# A nanobody against the proteinase inhibitor SMPI

Our target is proteinase inhibitor I36 SMPI, from Streptomyces: MRKTFLAATLAATALVPATAPTSGAAPAAPQEPTAQEHSRSAPRSAPAGLAPCGAGQLCLWAKSDFTGARQVHELSTVDIESCVPLPAGHHAQALVNRTGRPVTTYQSAECAETGEFETYPGGGTWVPRSPYAVRAFKIWES

Our starting binder is this nanobody: DVQLQASGGGSVQAGGSLRLSCVASQNISINAIVGWYRQVPGSQRERVALIFLENTDYAGSVEGRFTISRDNAKNSIYLQMNNLKPEDSAVYYCRAGDDDDYWGQGTQVTVSS

Here is the predicted structure of the unmutated complex.
Amino acid sequence: MRKTFLAATLAATALVPATAPTSGAAPAAPQEPTAQEHSRSAPRSAPAGLAPCGAGQLCLWAKSDFTGARQVHELSTVDIESCVPLPAGHHAQALVNRTGRPVTTYQSAECAETGEFETYPGGGTWVPRSPYAVRAFKIWES
Amino acid sequence: DVQLQASGGGSVQAGGSLRLSCVASQNISINAIVGWYRQVPGSQRERVALIFLENTDYAGSVEGRFTISRDNAKNSIYLQMNNLKPEDSAVYYCRAGDDDDYWGQGTQVTVSS
């Protein structure tokens, strides 16, 4: 399935008459504005089509060998040391841990250790073929 | 979107070598998982080799004979195939990975005994 959304947006700018200049064009201090520009998935201005797992991310694929539907979880938005179940009906068979933190994957959607589980280091560890269907994970502080 | 162009296939005798190339129409991020797959008629496409950063993963049937590499400056992915065997005959496809399947059009490799 191809991600082919081209949205050309034409914005008509209303021209306002010139205002008296101020030397206070000292920049809008980057301030503030919105409390935070959230970037969903945090894509930069670079083309994103071939960047499946960047720094700070935990990436999960539904099928082995990094195929099928992909989920991306940013370390900055995930509750640390809390069980994060995958959406209902979803699982993962491959993953890359680039969060910089240990990540435990679980066969149990409740992160129960009565099923299969395994902890992977955060330095770019990749798992092309999980030996079990991953239904939840935890990201640890250390 | 991203287009992948595979080339370098051909006919060789067993024991020979070939080098496949796959050129992407856009820069391929160093964070991308990329690789090669192959397919013979009547079978499913199978993984041959994957590369991500400094990690490589090979199918057992090609390990030690094939080497995957990439050249980020040329937006290219390569598969060096040595000591080719008749069972390596297939159409070889490159893949650049996210949850969409970006595939090259394939290049035929034929190894005669």
């Amino acid at each position: 399935m191809r991600k082919t959304f081209l949205a050309a947006t034409l914005a008509a700018t209303a021209l306002v008459p010139a205002t008296a200049p101020t030397s206070g064009a000292a920049p809008a201090a980057p301030q503030e504005p919105t409390a935070q520009e959230h970037s969903r998935s945090a894509p930069r201005s670079a083309p994103a089509g071939l960047a499946p797992c960047g720094a700070g991310q935990l990436c999960l694929w539904a099928k082995s060998d990094f195929t099928g539907a992909r989920q991306v979880h940013e370390l900055s938005t995930v509750d640390i040391e809390s069980c994060v179940p995958l959406p209902a009906g979803h699982h993962a068979q491959a993953l890359v841990n680039r969060t910089g933190r240990p990540v435990t994957t679980y066969q149990s959607a409740e992160c129960a250790e009565t099923g299969e589980f395994e902890t992977y280091p955060g330095g770019g560890t990749w798992v092309p073929r999980s030996p079990y269907a991953v239904r939840a994970f935890k990201i640890w502080e250390s | 979107d991203v287009q992948l162009q595979a080339s370098g296939g051909g006919s060789v005798q067993a024991g020979g070598s070939l080098r496949l190339s796959c050129v992407a129409s856009q820069n391929i991020s160093i964070n991308a998982i990329v690789g090669w797959y192959r397919q013979v008629p009547g079978s499913q496409r199978e993984r041959v080799a994957l590369i991500f950063l400094e990690n490589t993963d090979y199918a057992g049937s090609v390990e030690g004979r094939f080497t995957i590499s990439r050249d980020n400056a040329k937006n290219s992915i390569y598969l060096q195939m040595n000591n080719l065997k008749p069972e390596d005959s297939a159409v070889y496809y490159c893949r650049a990975g996210d949850d969409d399947d970006y595939w090259g059009q394939g290049t035929q490799v034929t190894v005669s005994s």

Let's look at the site, numbering each chain sequentially rather than by an antibody scheme. The binder's CDR1 lies along the target's Leu50–Gly54 loop and reaches Trp61 and Phe66. CDR2 covers target Val96, Arg98 and Trp126, while CDR3 meets target Leu50 and the backbone of Phe66.

Every structure and outcome here is a computational prediction, and none comes from an assay. We compare each variant with the baseline, the best design so far.

## p.Asp100Val

We begin in CDR3, where binder Asp100 has no lasting contact with the target. With valine, the variant is less likely to bind, by the model. Valine finds no steady partner either, so the contacts don't explain the loss.

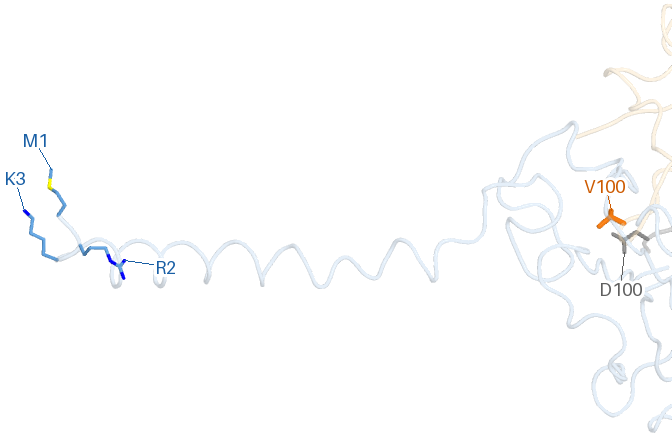
Here is p.Asp100Val near target Met1, Arg2 and Lys3, with the old side chain gray, the new one orange and target residues blue. Throughout, dashed lines are the polar contacts of just the one model drawn; the text counts only contacts that most of the models share.

## p.Ile28Asn

In CDR1, Ile28 rests against target Leu50. Asparagine is computed to be strongly unfavorable, and the variant cannot be placed reliably on the target. A polar amide is probably a poor partner for leucine.

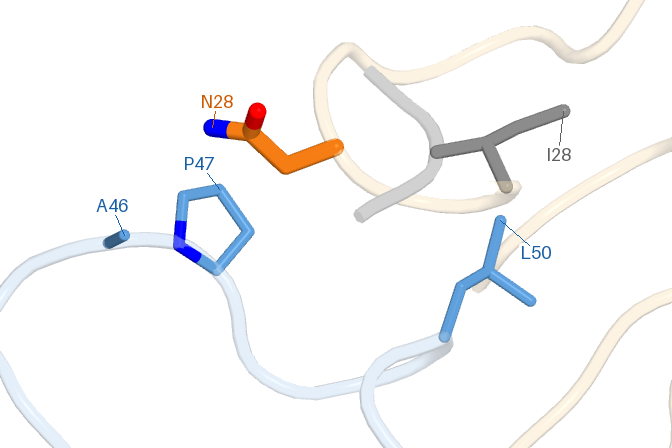
We see p.Ile28Asn with target Ala46, Pro47 and Leu50.

## p.Ile33Gly

Binder Ile33 sits against the target's aromatic Trp61 and Phe66. Removing its side chain leaves a variant that, by the model, is far less likely to bind. No dependable binding geometry emerges, perhaps because glycine both empties a hydrophobic contact and loosens the loop.

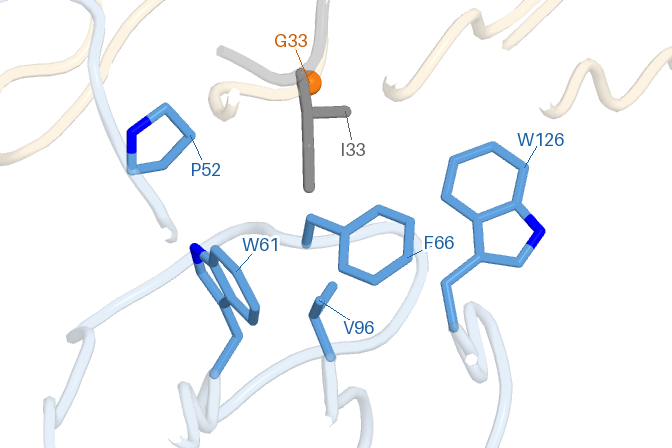
This is p.Ile33Gly with target Pro52, Trp61, Phe66 and Trp126.

## p.Asn55Leu

Over in CDR2, Asn55 touches target Trp126. The substitution to leucine is computed to be unfavorable. Leucine still meets the tryptophan, and binder Ser29 adds a contact with target Pro52, so the contacts offer no clear reason.

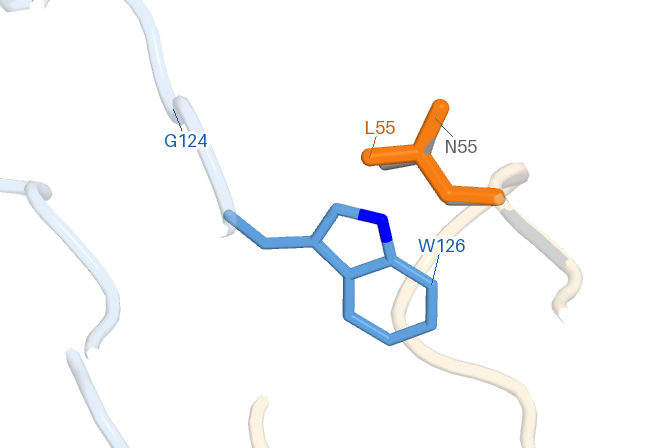
Here p.Asn55Leu appears beside target Gly124 and Trp126.

## p.Ile28Tyr

Return to Ile28, the neighbor of target Leu50, and try an aromatic ring. By the model, this variant is less likely to bind. The binder moves, its Asp98 meets target Ala51, and tyrosine holds no steady contact. Like asparagine, it apparently cannot stand in for the compact aliphatic side chain.

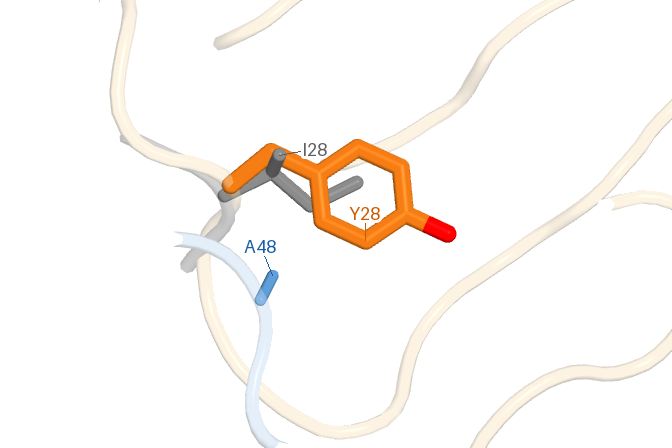
We see p.Ile28Tyr near target Ala48.

## p.Ala32Ser

CDR1's Ala32 contacts target Leu50 and Pro52. Adding a hydroxyl is computed to be favorable, and this variant becomes the baseline. Serine keeps only the Leu50 contact, while binder Asp98 settles against target Ala51. A small adjustment between loops may be responsible, since serine shows no hydrogen bond to the target.

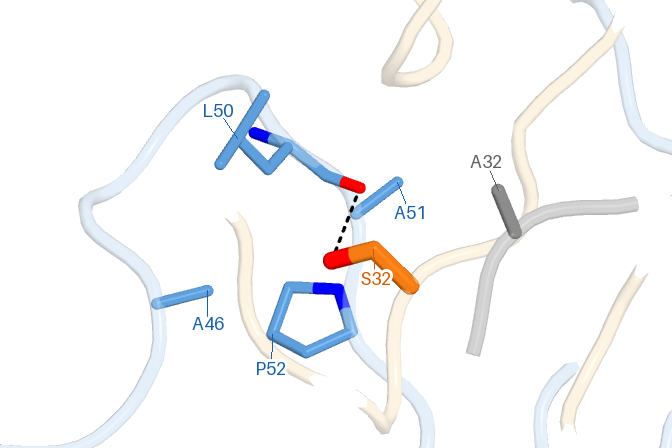
This is p.Ala32Ser with target Leu50, Ala51 and Pro52.

## p.Gly97Val

In CDR3, Gly97 only grazes target Gly49, Leu50 and Ala51. With valine, the nanobody is more likely to bind, by the model, so we carry this forward too.

The binder repositions, bringing valine lightly against target Pro52, Trp61 and Phe66, and binder Arg95 gains a hydrogen bond to target Thr67. In exchange, binder Ile28 leaves target Leu50, and binder Asn31 loses its contact with Pro52 and its backbone hydrogen bond to Cys53. Valine plausibly favors a seating closer to the aromatic patch.

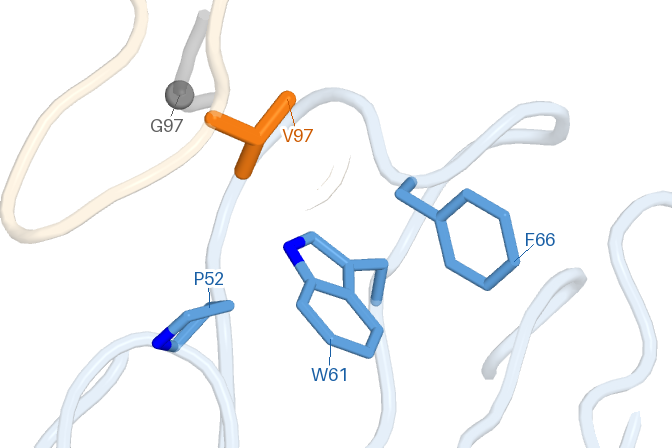
Here is p.Gly97Val with target Pro52, Trp61 and Phe66.

## p.Arg95Gln

Binder Arg95 now hydrogen-bonds to target Thr67 and to the backbone of Asp65 and Phe66. Glutamine is computed to be highly unfavorable. It keeps no stable contact, and the binder moves, with its Arg47 coming against target Asp65. The shorter, neutral side chain presumably cannot reproduce arginine's network.

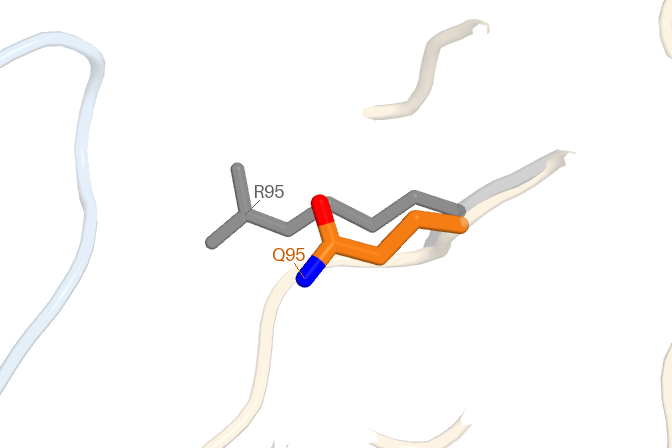
We see p.Arg95Gln, with no target residue close enough to draw.

## p.Ile33Leu

What about an isomer of Ile33, which in this baseline touches target Pro52, Trp61 and Phe66? The variant is much less likely to bind, by the model. Leucine retains only Phe66, the binder is displaced, and its Arg95 loses the bonds to target Thr67 and the Asp65 backbone. Together with glycine, this suggests that isoleucine's shape matters as well as its hydrophobicity.

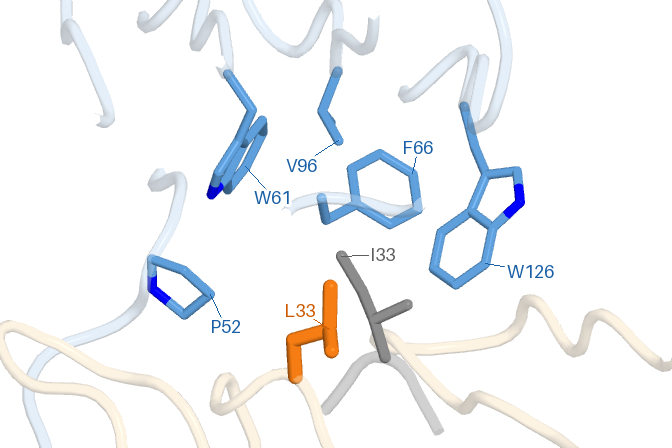
This is p.Ile33Leu with target Pro52, Trp61, Phe66 and Trp126.

## p.Asp57Ala

CDR2's Asp57 has mixed surroundings: it touches target Trp126 and forms a salt bridge with Arg129, but lies near the like-charged Asp65. Trimming it to alanine is computed to be unfavorable.

Alanine keeps the Trp126 contact. Target Asp65 gains a hydrogen bond from binder Tyr37 and loses touch with binder Leu50, while binder Arg47 no longer crowds target Arg129. Easing the repulsions apparently does not pay for a lost salt bridge when the new side chain adds nothing.

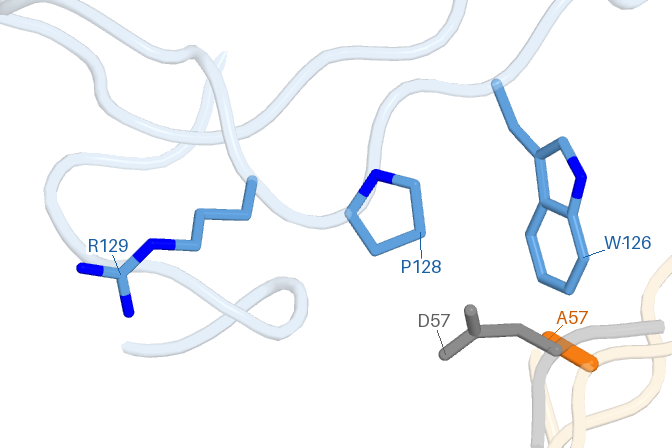
Here p.Asp57Ala appears with target Trp126, Pro128 and Arg129.

## p.Val97Met

Binder Val97 brushes target Pro52, Trp61 and Phe66. By the model, lengthening it to methionine makes the nanobody far less likely to bind. Methionine does lie against both aromatics, but binder Arg95 loses its bond to target Thr67. The extra length may disturb that neighboring anchor.

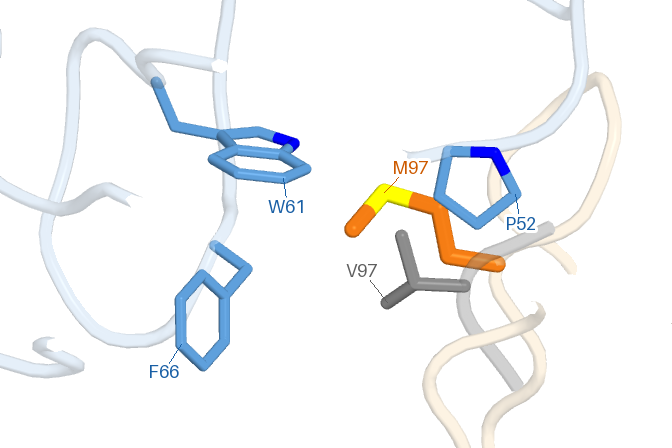
We see p.Val97Met with target Pro52, Trp61 and Phe66.

## p.Asp98Phe

Next door, binder Asp98 makes glancing contact with target Ala51, Pro52 and Arg70. Phenylalanine is computed to be roughly neutral, so the baseline stays. The ring merely skims target Leu50, Pro52 and Arg70, and seems to find no pocket to fill.

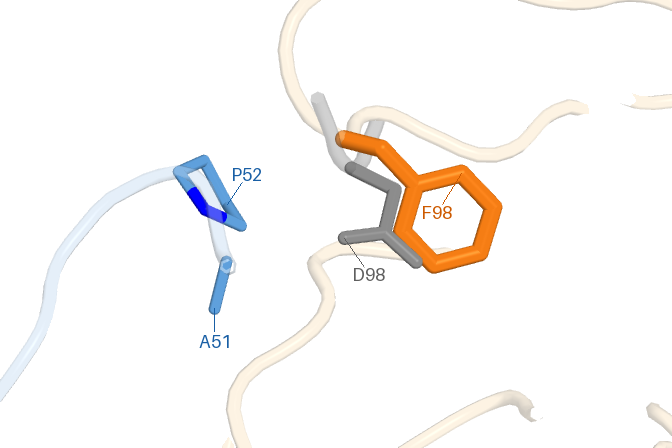
This is p.Asp98Phe beside target Ala51 and Pro52.

## p.Asp57Arg

Now reverse the charge of Asp57, which touches target Trp126, pairs with Arg129 and sits near Asp65. This variant is more likely to bind, by the model, and becomes our baseline.

Arginine lies along target Trp126 and Pro128 and hydrogen-bonds to the Trp126 backbone. The changes around binder Tyr37, Arg47 and Leu50 match those seen with alanine. In addition, binder Asn31 bonds to the backbone of target Leu50, and binder Ile33 reaches Trp126. Unlike alanine, arginine replaces the salt bridge with new interactions, which probably explains the difference.

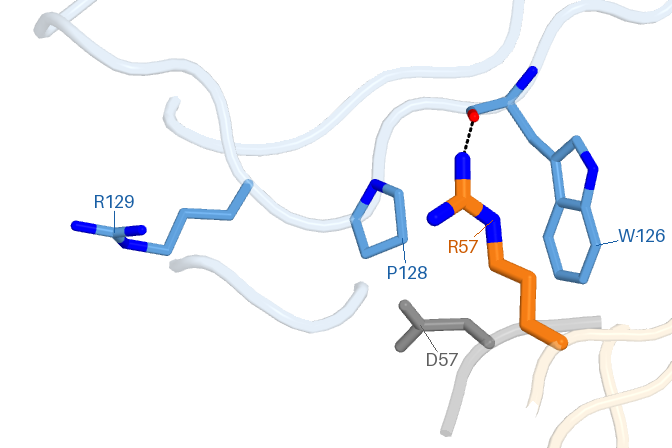
Here is p.Asp57Arg with target Trp126, Pro128 and Arg129.

## p.Asp98Ser

In this baseline, the backbone of binder Asp98 hydrogen-bonds to target Arg70. Serine is computed to be unfavorable. It only grazes target Ala51, Pro52 and Arg70, and although binder Val97 gains contact with Pro52, binder Ser29 loses its bond to the Ala51 backbone. Since both lost bonds involve backbone atoms, and phenylalanine was tolerated earlier, the cause may be loop positioning rather than charge.

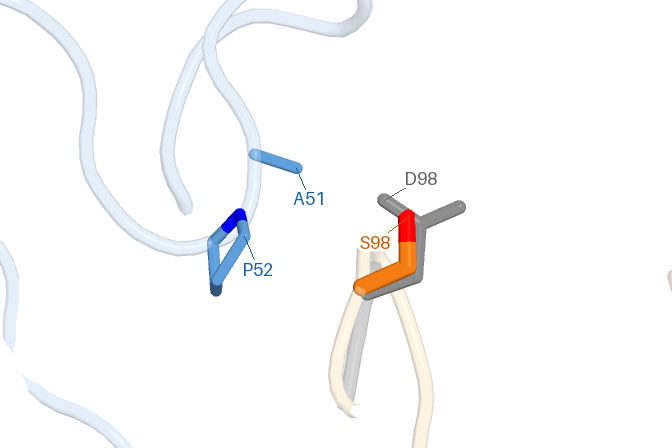
We see p.Asp98Ser beside target Ala51 and Pro52.

## p.Val97Gly

Binder Val97 now rests against target Trp61 and Phe66. Restoring glycine is computed to be strongly unfavorable. Glycine makes only faint contact with target Leu50, Ala51 and Phe66, and the binder slides, regaining some early contacts through Val2 and Asn31. It loses the Ser29 and Asn31 bonds to the target's Ala51 and Leu50 backbone, along with Ile33's contact with Trp126. Valine appears to hold the newer arrangement in place.

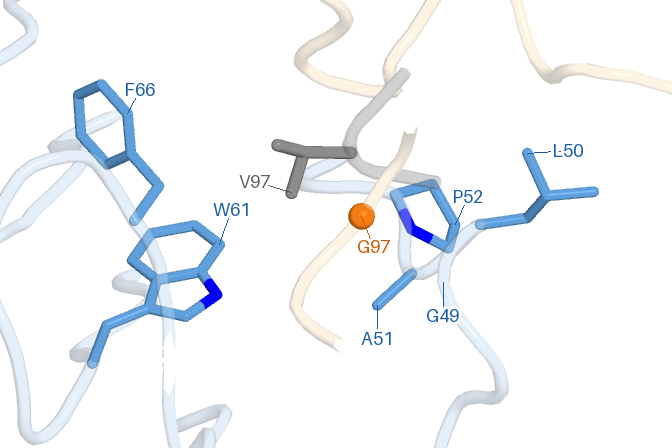
This is p.Val97Gly with target Leu50, Ala51, Trp61 and Phe66.

## The final design

The best design overall carries p.Ala32Ser+p.Asp57Arg+p.Gly97Val: DVQLQASGGGSVQAGGSLRLSCVASQNISINSIVGWYRQVPGSQRERVALIFLENTRYAGSVEGRFTISRDNAKNSIYLQMNNLKPEDSAVYYCRAVDDDDYWGQGTQVTVSS

By the model, it is far more likely to bind than the starting nanobody, and its interface is predicted with confidence.

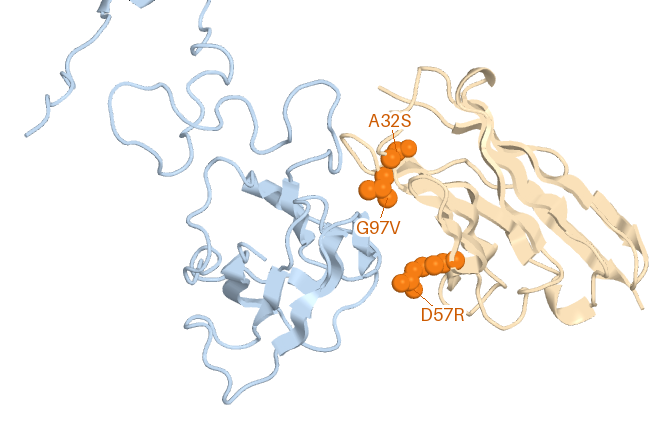
Here is the whole final complex, with the target pale blue, the binder pale orange and the substituted side chains as orange spheres.

So what does this target want? At its Trp61–Phe66 patch, the predictions favor beta-branched hydrophobic side chains, binder Ile33 and Val97. They favor long hydrogen-bond donors on either side: Arg95 for the target's Asp65–Thr67 stretch, and Arg57 for Trp126 and Pro128. Binder Tyr37 and Arg47 also engage target Asp65, while Phe52 covers target Val96, Arg98 and Trp126. Along the target's Gly49–Ala51 backbone, small polar CDR1 residues supply hydrogen bonds through Ser29 and Asn31, and serine is preferred to alanine at position 32.

The predictions argue most strongly against glycine or leucine at binder position 33, glycine or methionine at 97, glutamine at 95 and, in the starting arrangement, asparagine at 28. Nor do they reward extra hydrophobicity at 55, 98 or 100.